# Nanobody edits against a Streptomyces metallophosphoesterase

The surface this nanobody covers is mostly helical, with short connecting loops, and belongs to a metallophosphoesterase from an unclassified Streptomyces. It mixes hydrophobic residues such as F53, F76, L80 and I84 with charged ones such as D51, E56 and R60. All structures and outcomes here come from computational prediction, and no binding was measured.

Target sequence, possibly a single domain: MAGTRIHVVSDVHGNAKDLARAGEGADALVCLGDLVLFLDYRDHSRGIFPDLFGAEAATRVVELRTARRFEEARAFQRTLWAGIDREQALEAAVRRQYAELFAAFPTPTYATYGNVDVPRLWPEYARPSTP

Starting nanobody: QVQLVESGGGLVQPGGSLRLSCAASGSISSFNIMGWYRQAPGEQRESVASMTRKGRTFYADSVKGRFTISRDNAKNTVALQMNSLKPEDTAVYYCHALLYADRRLTSYWGQGTQVTVSS

Co-folded model of the target and the binder:
Amino acid sequence: MAGTRIHVVSDVHGNAKDLARAGEGADALVCLGDLVLFLDYRDHSRGIFPDLFGAEAATRVVELRTARRFEEARAFQRTLWAGIDREQALEAAVRRQYAELFAAFPTPTYATYGNVDVPRLWPEYARPSTP
Amino acid sequence: QVQLVESGGGLVQPGGSLRLSCAASGSISSFNIMGWYRQAPGEQRESVASMTRKGRTFYADSVKGRFTISRDNAKNTVALQMNSLKPEDTAVYYCHALLYADRRLTSYWGQGTQVTVSS
């Protein structure tokens, strides 16, 4: 006899297609957060960072971090952020990502936010779990 | 070498409007960020409005709903429409651009244009 199947996912990082597939074959999906994609090391055009600053700036950050030039990477990012309200910038970008991701959740899904998520926005997009 | 030249400043009554313009000597589509800063006497320079290459806009809380940043790529200009001006908007306004090129991140600044809001 098959019991209730629950799949658990984490570290989604903006991958709506993988999220939609994660519930296949299960009665429910539990999502442990980390939904937001900030910068994709395999595709420097994907994520909040290149959406704000461009893919070439994202490539530079990846190059510096891969070369272990962390101080230079931090300084580079500080200069880019200096004239931008970080909360304003992240809110708009995260709202777009959350709208796409939460629409892709298979039903039912039980989700919680992780340390890279924006909890104050979560109630606007998170659906109640099915009772 | 990129040069930025502001225009459109002046004296205006409270509640009035002004439109600042910033002409760039190079293509503005290459800049990672363009925007406007202001500095009142005795204050530190603060960001007022900015725009990313993809056209996303950001505003200081004190100007949201009153100021609008826009650009014209064909004319290589960035503009700041300032409506419902208040005395606390009095400052020198600076055009700013941030460019990543030749593996170097460079800030460019205009010379500033004075905006004075007074009855």

Numbering is sequential along each chain, without an antibody scheme. Every edit is to the binder, and each variant is compared with the parent sequence, the best design so far.

## 1. R53K/L105M

Q: What do R53K in CDR2 and L105M in CDR3 do together?

A: The modelled interface improves, and this variant becomes the parent sequence. The binder's M105 rests against target F76, T79 and L80 as leucine did, perhaps fitting better through its flexibility. Binder position 53 gives up its salt bridge to target E56, while binder R56 gains one to target D51. Neither edit can be credited alone.

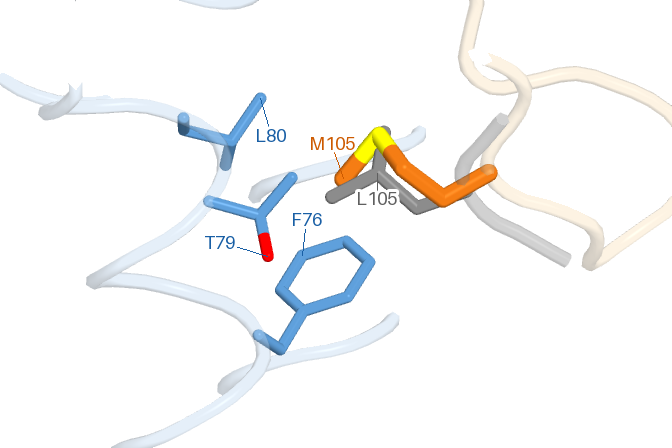
L105M beside target F76, T79 and L80, with the old side chain gray, the new one orange and target residues blue. Only one of the repeated predictions is pictured each time, with dashes for its possible hydrogen bonds; the discussion ignores those that don't recur across predictions.

## 2. T52F/M105I

Q: How does T52F in CDR2 fare with M105I in CDR3?

A: The modelled interface deteriorates sharply, leaving no reliable pose. In the parent, binder T52 lies against target L52, and binder M105 against target F76, T79 and L80. A bulky ring or a stiffer, branched isoleucine could disturb these fits.

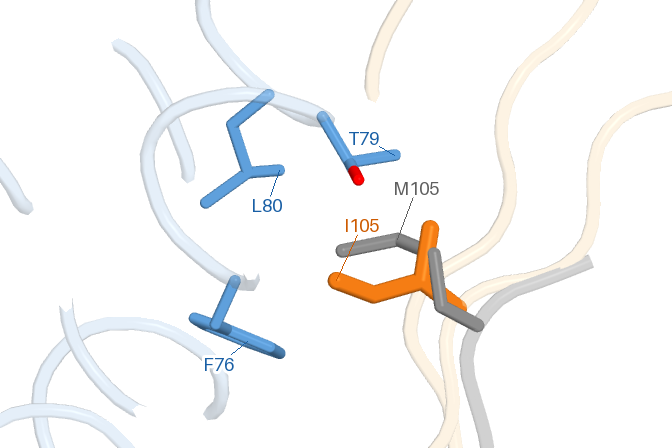
M105I laid onto the parent's pose, near target F76, T79 and L80.

## 3. Y59L/R103Q

Q: What follows from Y59L in CDR2 and R103Q in CDR3?

A: A large deterioration follows, and the model finds no convincing placement. The parent's R103 forms a salt bridge with target E63, despite lying near the positive target R60. Neutral glutamine cannot supply that charge pairing, a possible cause. Binder Y59 bonds to target Q88 through its backbone, which leucine could in principle also do.

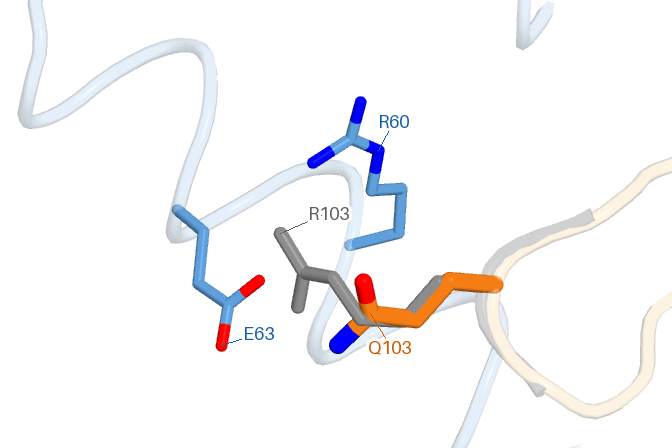
R103Q with target R60 and E63.

## 4. N32L

Q: What happens with N32L in CDR1?

A: The modelled interface deteriorates. The binder's asparagine hydrogen-bonds to the backbone of target F53, whereas leucine only grazes target F53, A57 and L80. Framework S47 also loses its hold on target G83. Position 32 appears to need a polar group, even among hydrophobic neighbours.

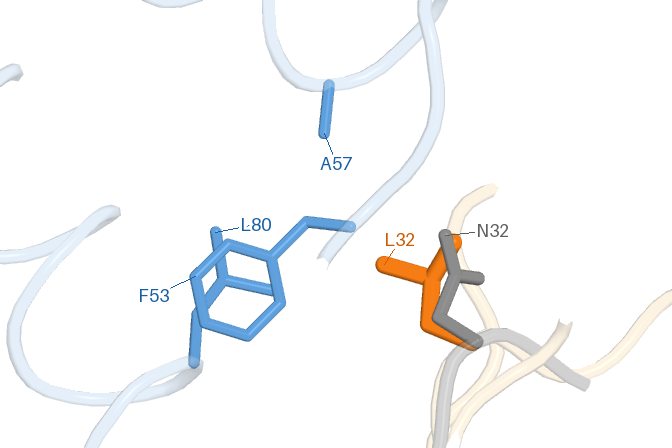
N32L with target F53, A57 and L80.

## 5. Y59I/Y100T

Q: Where does Y59I in CDR2, paired with Y100T in CDR3, lead?

A: The modelled interface deteriorates so far that no dependable pose remains. The parent's Y100 spreads across target E56, A57, R60 and F76, an area threonine is probably too small to cover. Binder position 59, which bonds to target Q88, may share the blame.

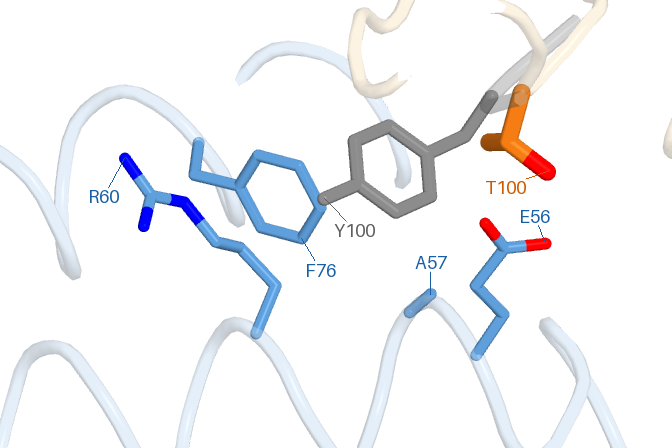
Y100T placed on the parent's pose, beside target E56, A57, R60 and F76.

## 6. S50G/Y100H

Q: What is the effect of S50G in CDR2 with Y100H in CDR3?

A: The deterioration is severe, with the binder's placement left uncertain. Glycine removes the hydroxyl with which binder S50 can bond to the backbone of target G83. Histidine keeps a ring at binder position 100, but a smaller, more polar one that may suit target F76 less well. Either loss could matter.

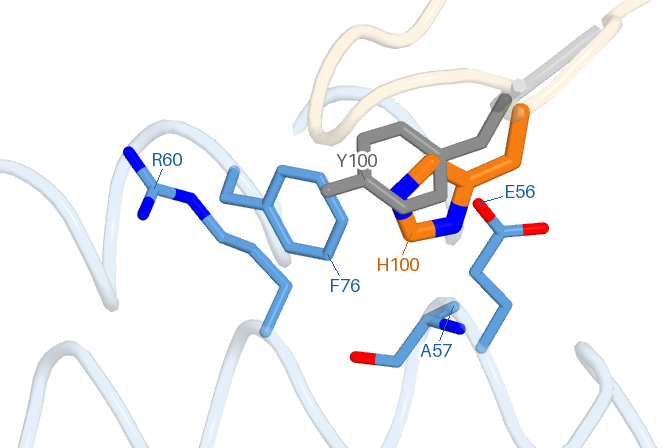
Y100H overlaid on the parent's pose, with target E56, A57, R60 and F76.

## 7. F58T

Q: How does the interface respond to F58T in CDR2?

A: The modelled interface improves, so F58T joins the parent sequence. Phenylalanine lay against target L52, I84, Q88 and A89. Threonine keeps the last two, touches target D85 and hydrogen-bonds to its backbone.

The binder also seems to resettle: its I33 reaches target L80 and G83, and its S50 reaches target I84. Binder S47 leaves target G83, and binder K54 loses its salt bridge to target D51. The new hydrogen bond and packing plausibly outweigh these losses.

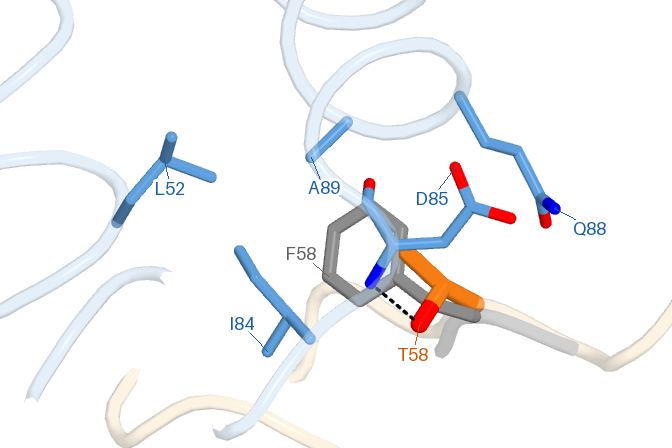
F58T among target L52, I84, D85, Q88 and A89.

## 8. T52V/Y59E

Q: What comes of T52V and Y59E, both in CDR2?

A: The modelled interface deteriorates. Binder V52 still touches target L52 and I84, binder E59 keeps the backbone bond to target Q88, and binder K54 regains its salt bridge to target D51. These contacts do not explain the decline.

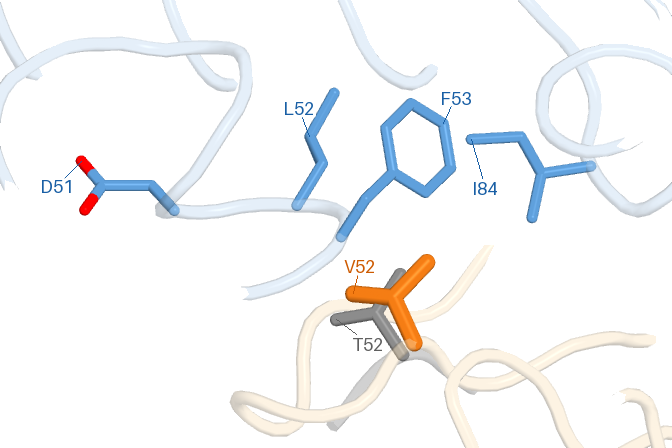
T52V near target D51, L52, F53 and I84.

## 9. Y59K/Y100R

Q: How do Y59K in CDR2 and Y100R in CDR3 perform?

A: The modelled interface deteriorates greatly, and no trustworthy pose emerges. Arginine at binder position 100 might pair with target E56, but it removes the ring beside target F76 and brings positive charge toward target R60. Lysine's contribution at binder position 59 cannot be separated out.

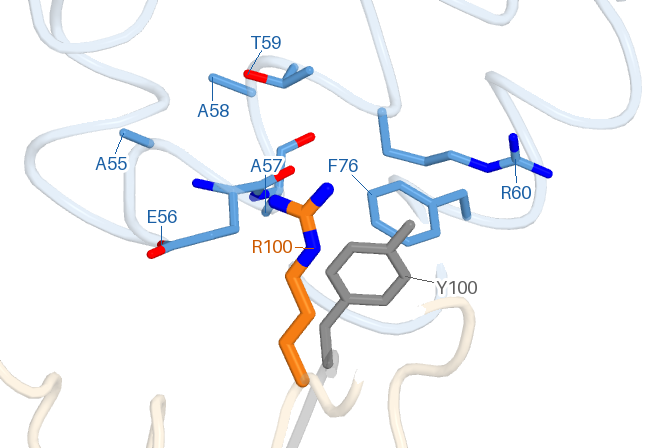
Y100R set onto the parent's pose, with target E56, A57, R60 and F76 among the residues drawn.

## 10. T57A/Y59S

Q: What do the CDR2 edits T57A and Y59S bring?

A: The modelled interface holds about level, and the parent stays. Binder position 57 only brushes target Q88 with either residue. Binder S59 preserves the backbone bond to target Q88, and binder T52 gains a bond to the backbone of target L52. The tyrosine ring at 59 thus seems dispensable, though other replacements need not be harmless.

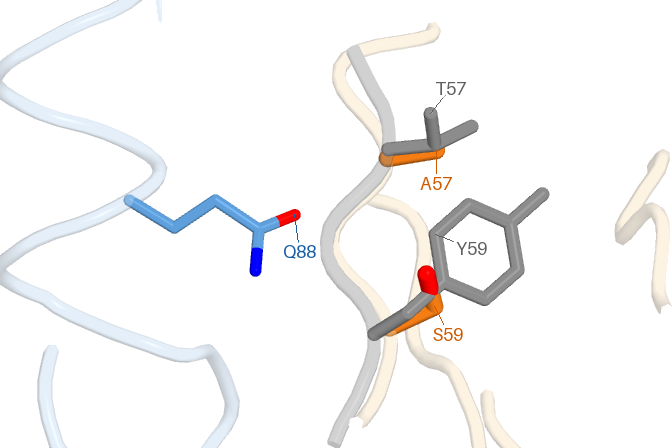
Y59S and T57A beside target Q88.

## 11. K54Q/T58I

Q: What results from K54Q and T58I in CDR2?

A: The modelled interface deteriorates markedly. Binder I58 still touches target Q88 and A89 but has no hydroxyl for the backbone of target D85. Binder Q54 only skims target P50 and D51, where lysine sat against D51. Binder I33 and R56 lose packing, despite new hydrogen bonds elsewhere to target G83 and Q88. The result fits a role for threonine's hydroxyl, although K54Q may contribute.

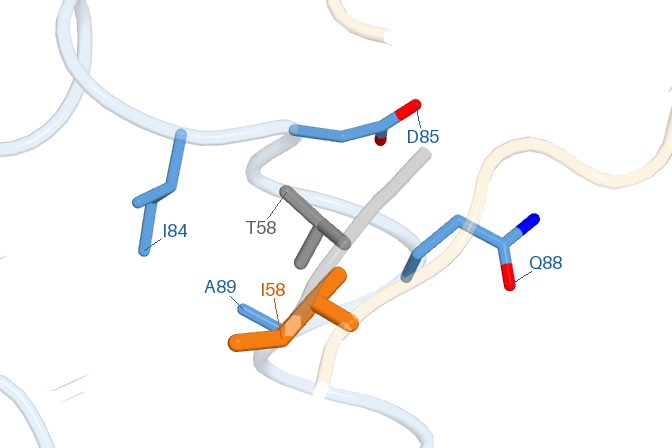
T58I with target I84, D85, Q88 and A89.

## 12. Y59W/Y100F

Q: How does Y59W in CDR2 combine with Y100F in CDR3?

A: The modelled interface deteriorates steeply. Binder F100 meets the same target residues as tyrosine, and binder W59 keeps the backbone bond to target Q88. Binder I33 loses target L80, while binder T52 gains a bond to target L52. Such small shifts hardly explain the drop; the missing hydroxyl or tryptophan's bulk may be responsible.

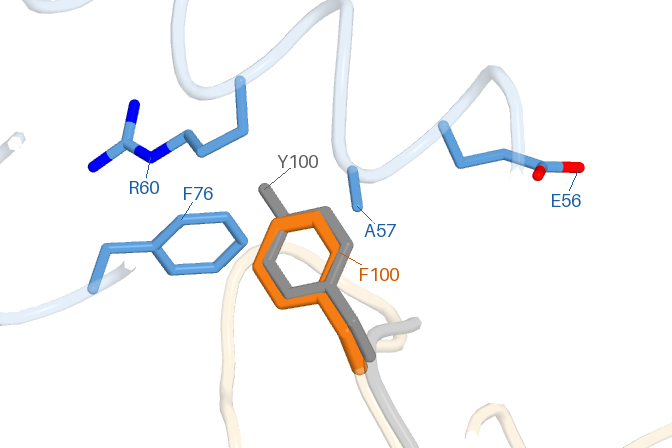
Y100F against target E56, A57, R60 and F76.

## 13. L98N

Q: What does L98N in CDR3 do?

A: The modelled interface deteriorates drastically, with no credible pose. The parent's L98 sits against target T79 and L80. Asparagine is similar in size but polar, so this position probably depends on hydrophobic packing.

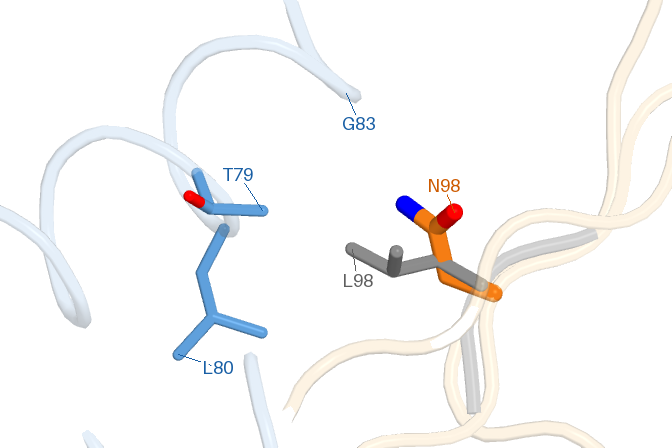
L98N superimposed on the parent's pose, near target T79, L80 and G83.

## 14. R56V

Q: What difference does R56V in CDR2 make?

A: The modelled interface is essentially unchanged in quality, and the parent stays. Arginine paired with target D51 and touched target L52, but lay near the like-charged target R96. Valine instead nestles against target L52, A89 and A92. Binder K54 takes up the D51 salt bridge and binder S47 returns to target G83, while binder I33 loses target L80 and G83. Gains and losses appear to cancel.

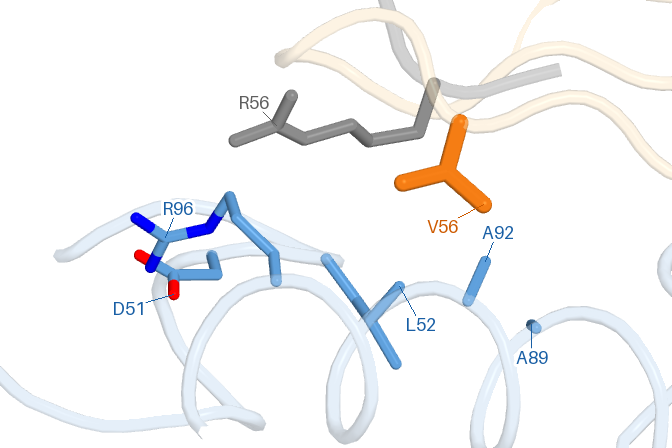
R56V with target D51, L52, A89, A92 and R96.

## 15. I33V/R56V

Q: What happens when I33V in CDR1 accompanies R56V in CDR2?

A: The modelled interface improves, and both edits enter the parent sequence. Binder V56 again trades arginine's charged contacts for target L52, A89 and A92, and binder S47 bonds to target G83. The shorter binder V33 keeps target F53 and I84 but releases L80 and G83, while binder N32 now reaches target L80. Since R56V alone was neutral, I33V makes the difference in this background, perhaps by letting CDR1 settle more comfortably.

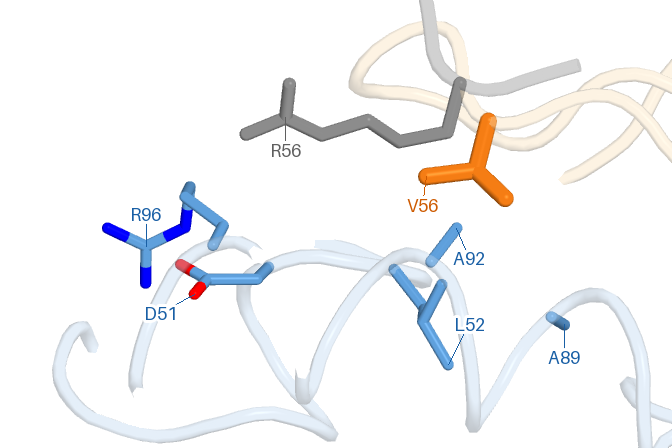
R56V beside target D51, L52, A89, A92 and R96.

## 16. L98F

Q: What is the consequence of L98F in CDR3?

A: The modelled interface deteriorates by a wide margin. Phenylalanine touches target T79 just as leucine does, so the contacts give no reason. Taken with L98N, the result suggests that binder position 98 needs leucine's size and shape as well as its hydrophobicity.

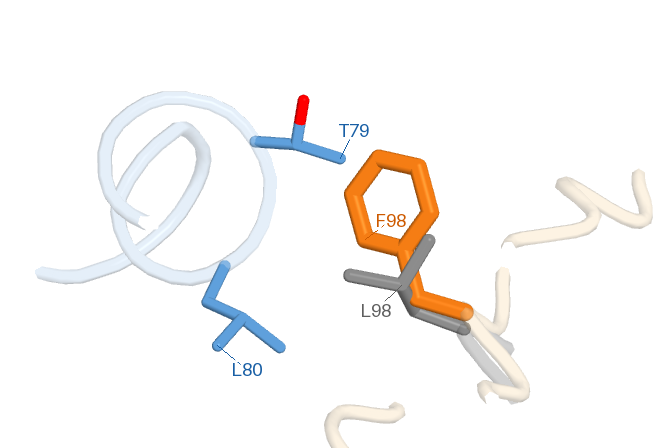
L98F near target T79 and L80.

## The best design

Variant 15 is the best overall, carrying I33V/R53K/R56V/F58T/L105M. Its modelled interface is confidently predicted and greatly improved over the start.

Final sequence: QVQLVESGGGLVQPGGSLRLSCAASGSISSFNVMGWYRQAPGEQRESVASMTKKGVTTYADSVKGRFTISRDNAKNTVALQMNSLKPEDTAVYYCHALLYADRRMTSYWGQGTQVTVSS

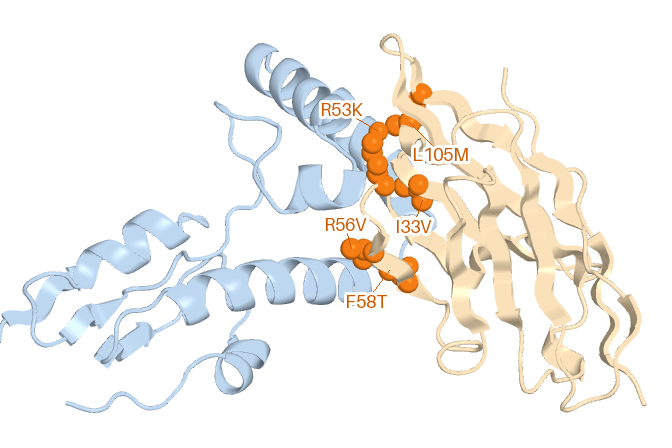
The whole final complex, with the target pale blue, the binder pale orange and side chains that differ from the start as orange spheres.

## What this target wants

The predictions favor small polar binder side chains that bond to the target's backbone: N32 to target F53, T58 to target D85, S47 and S50 to target G83, and T52 to target L52. Single edits support N32 and T58 most directly.

They also favor moderately sized hydrophobic side chains. On the binder, these are V33 against target F53 and I84, V56 against target L52, A89 and A92, L98 against target T79, and M105 against target F76, T79 and L80.

Binder Y100, across target E56, R60 and F76, and binder R103, paired with target E63, look worth keeping, although neither was edited alone. Binder positions 57 and 59 tolerate alanine and serine together.

The predictions argue against leucine at binder position 32, asparagine or phenylalanine at 98, and large hydrophobic side chains at 58. Here, a close fit and backbone hydrogen bonds appear to count for more than added bulk.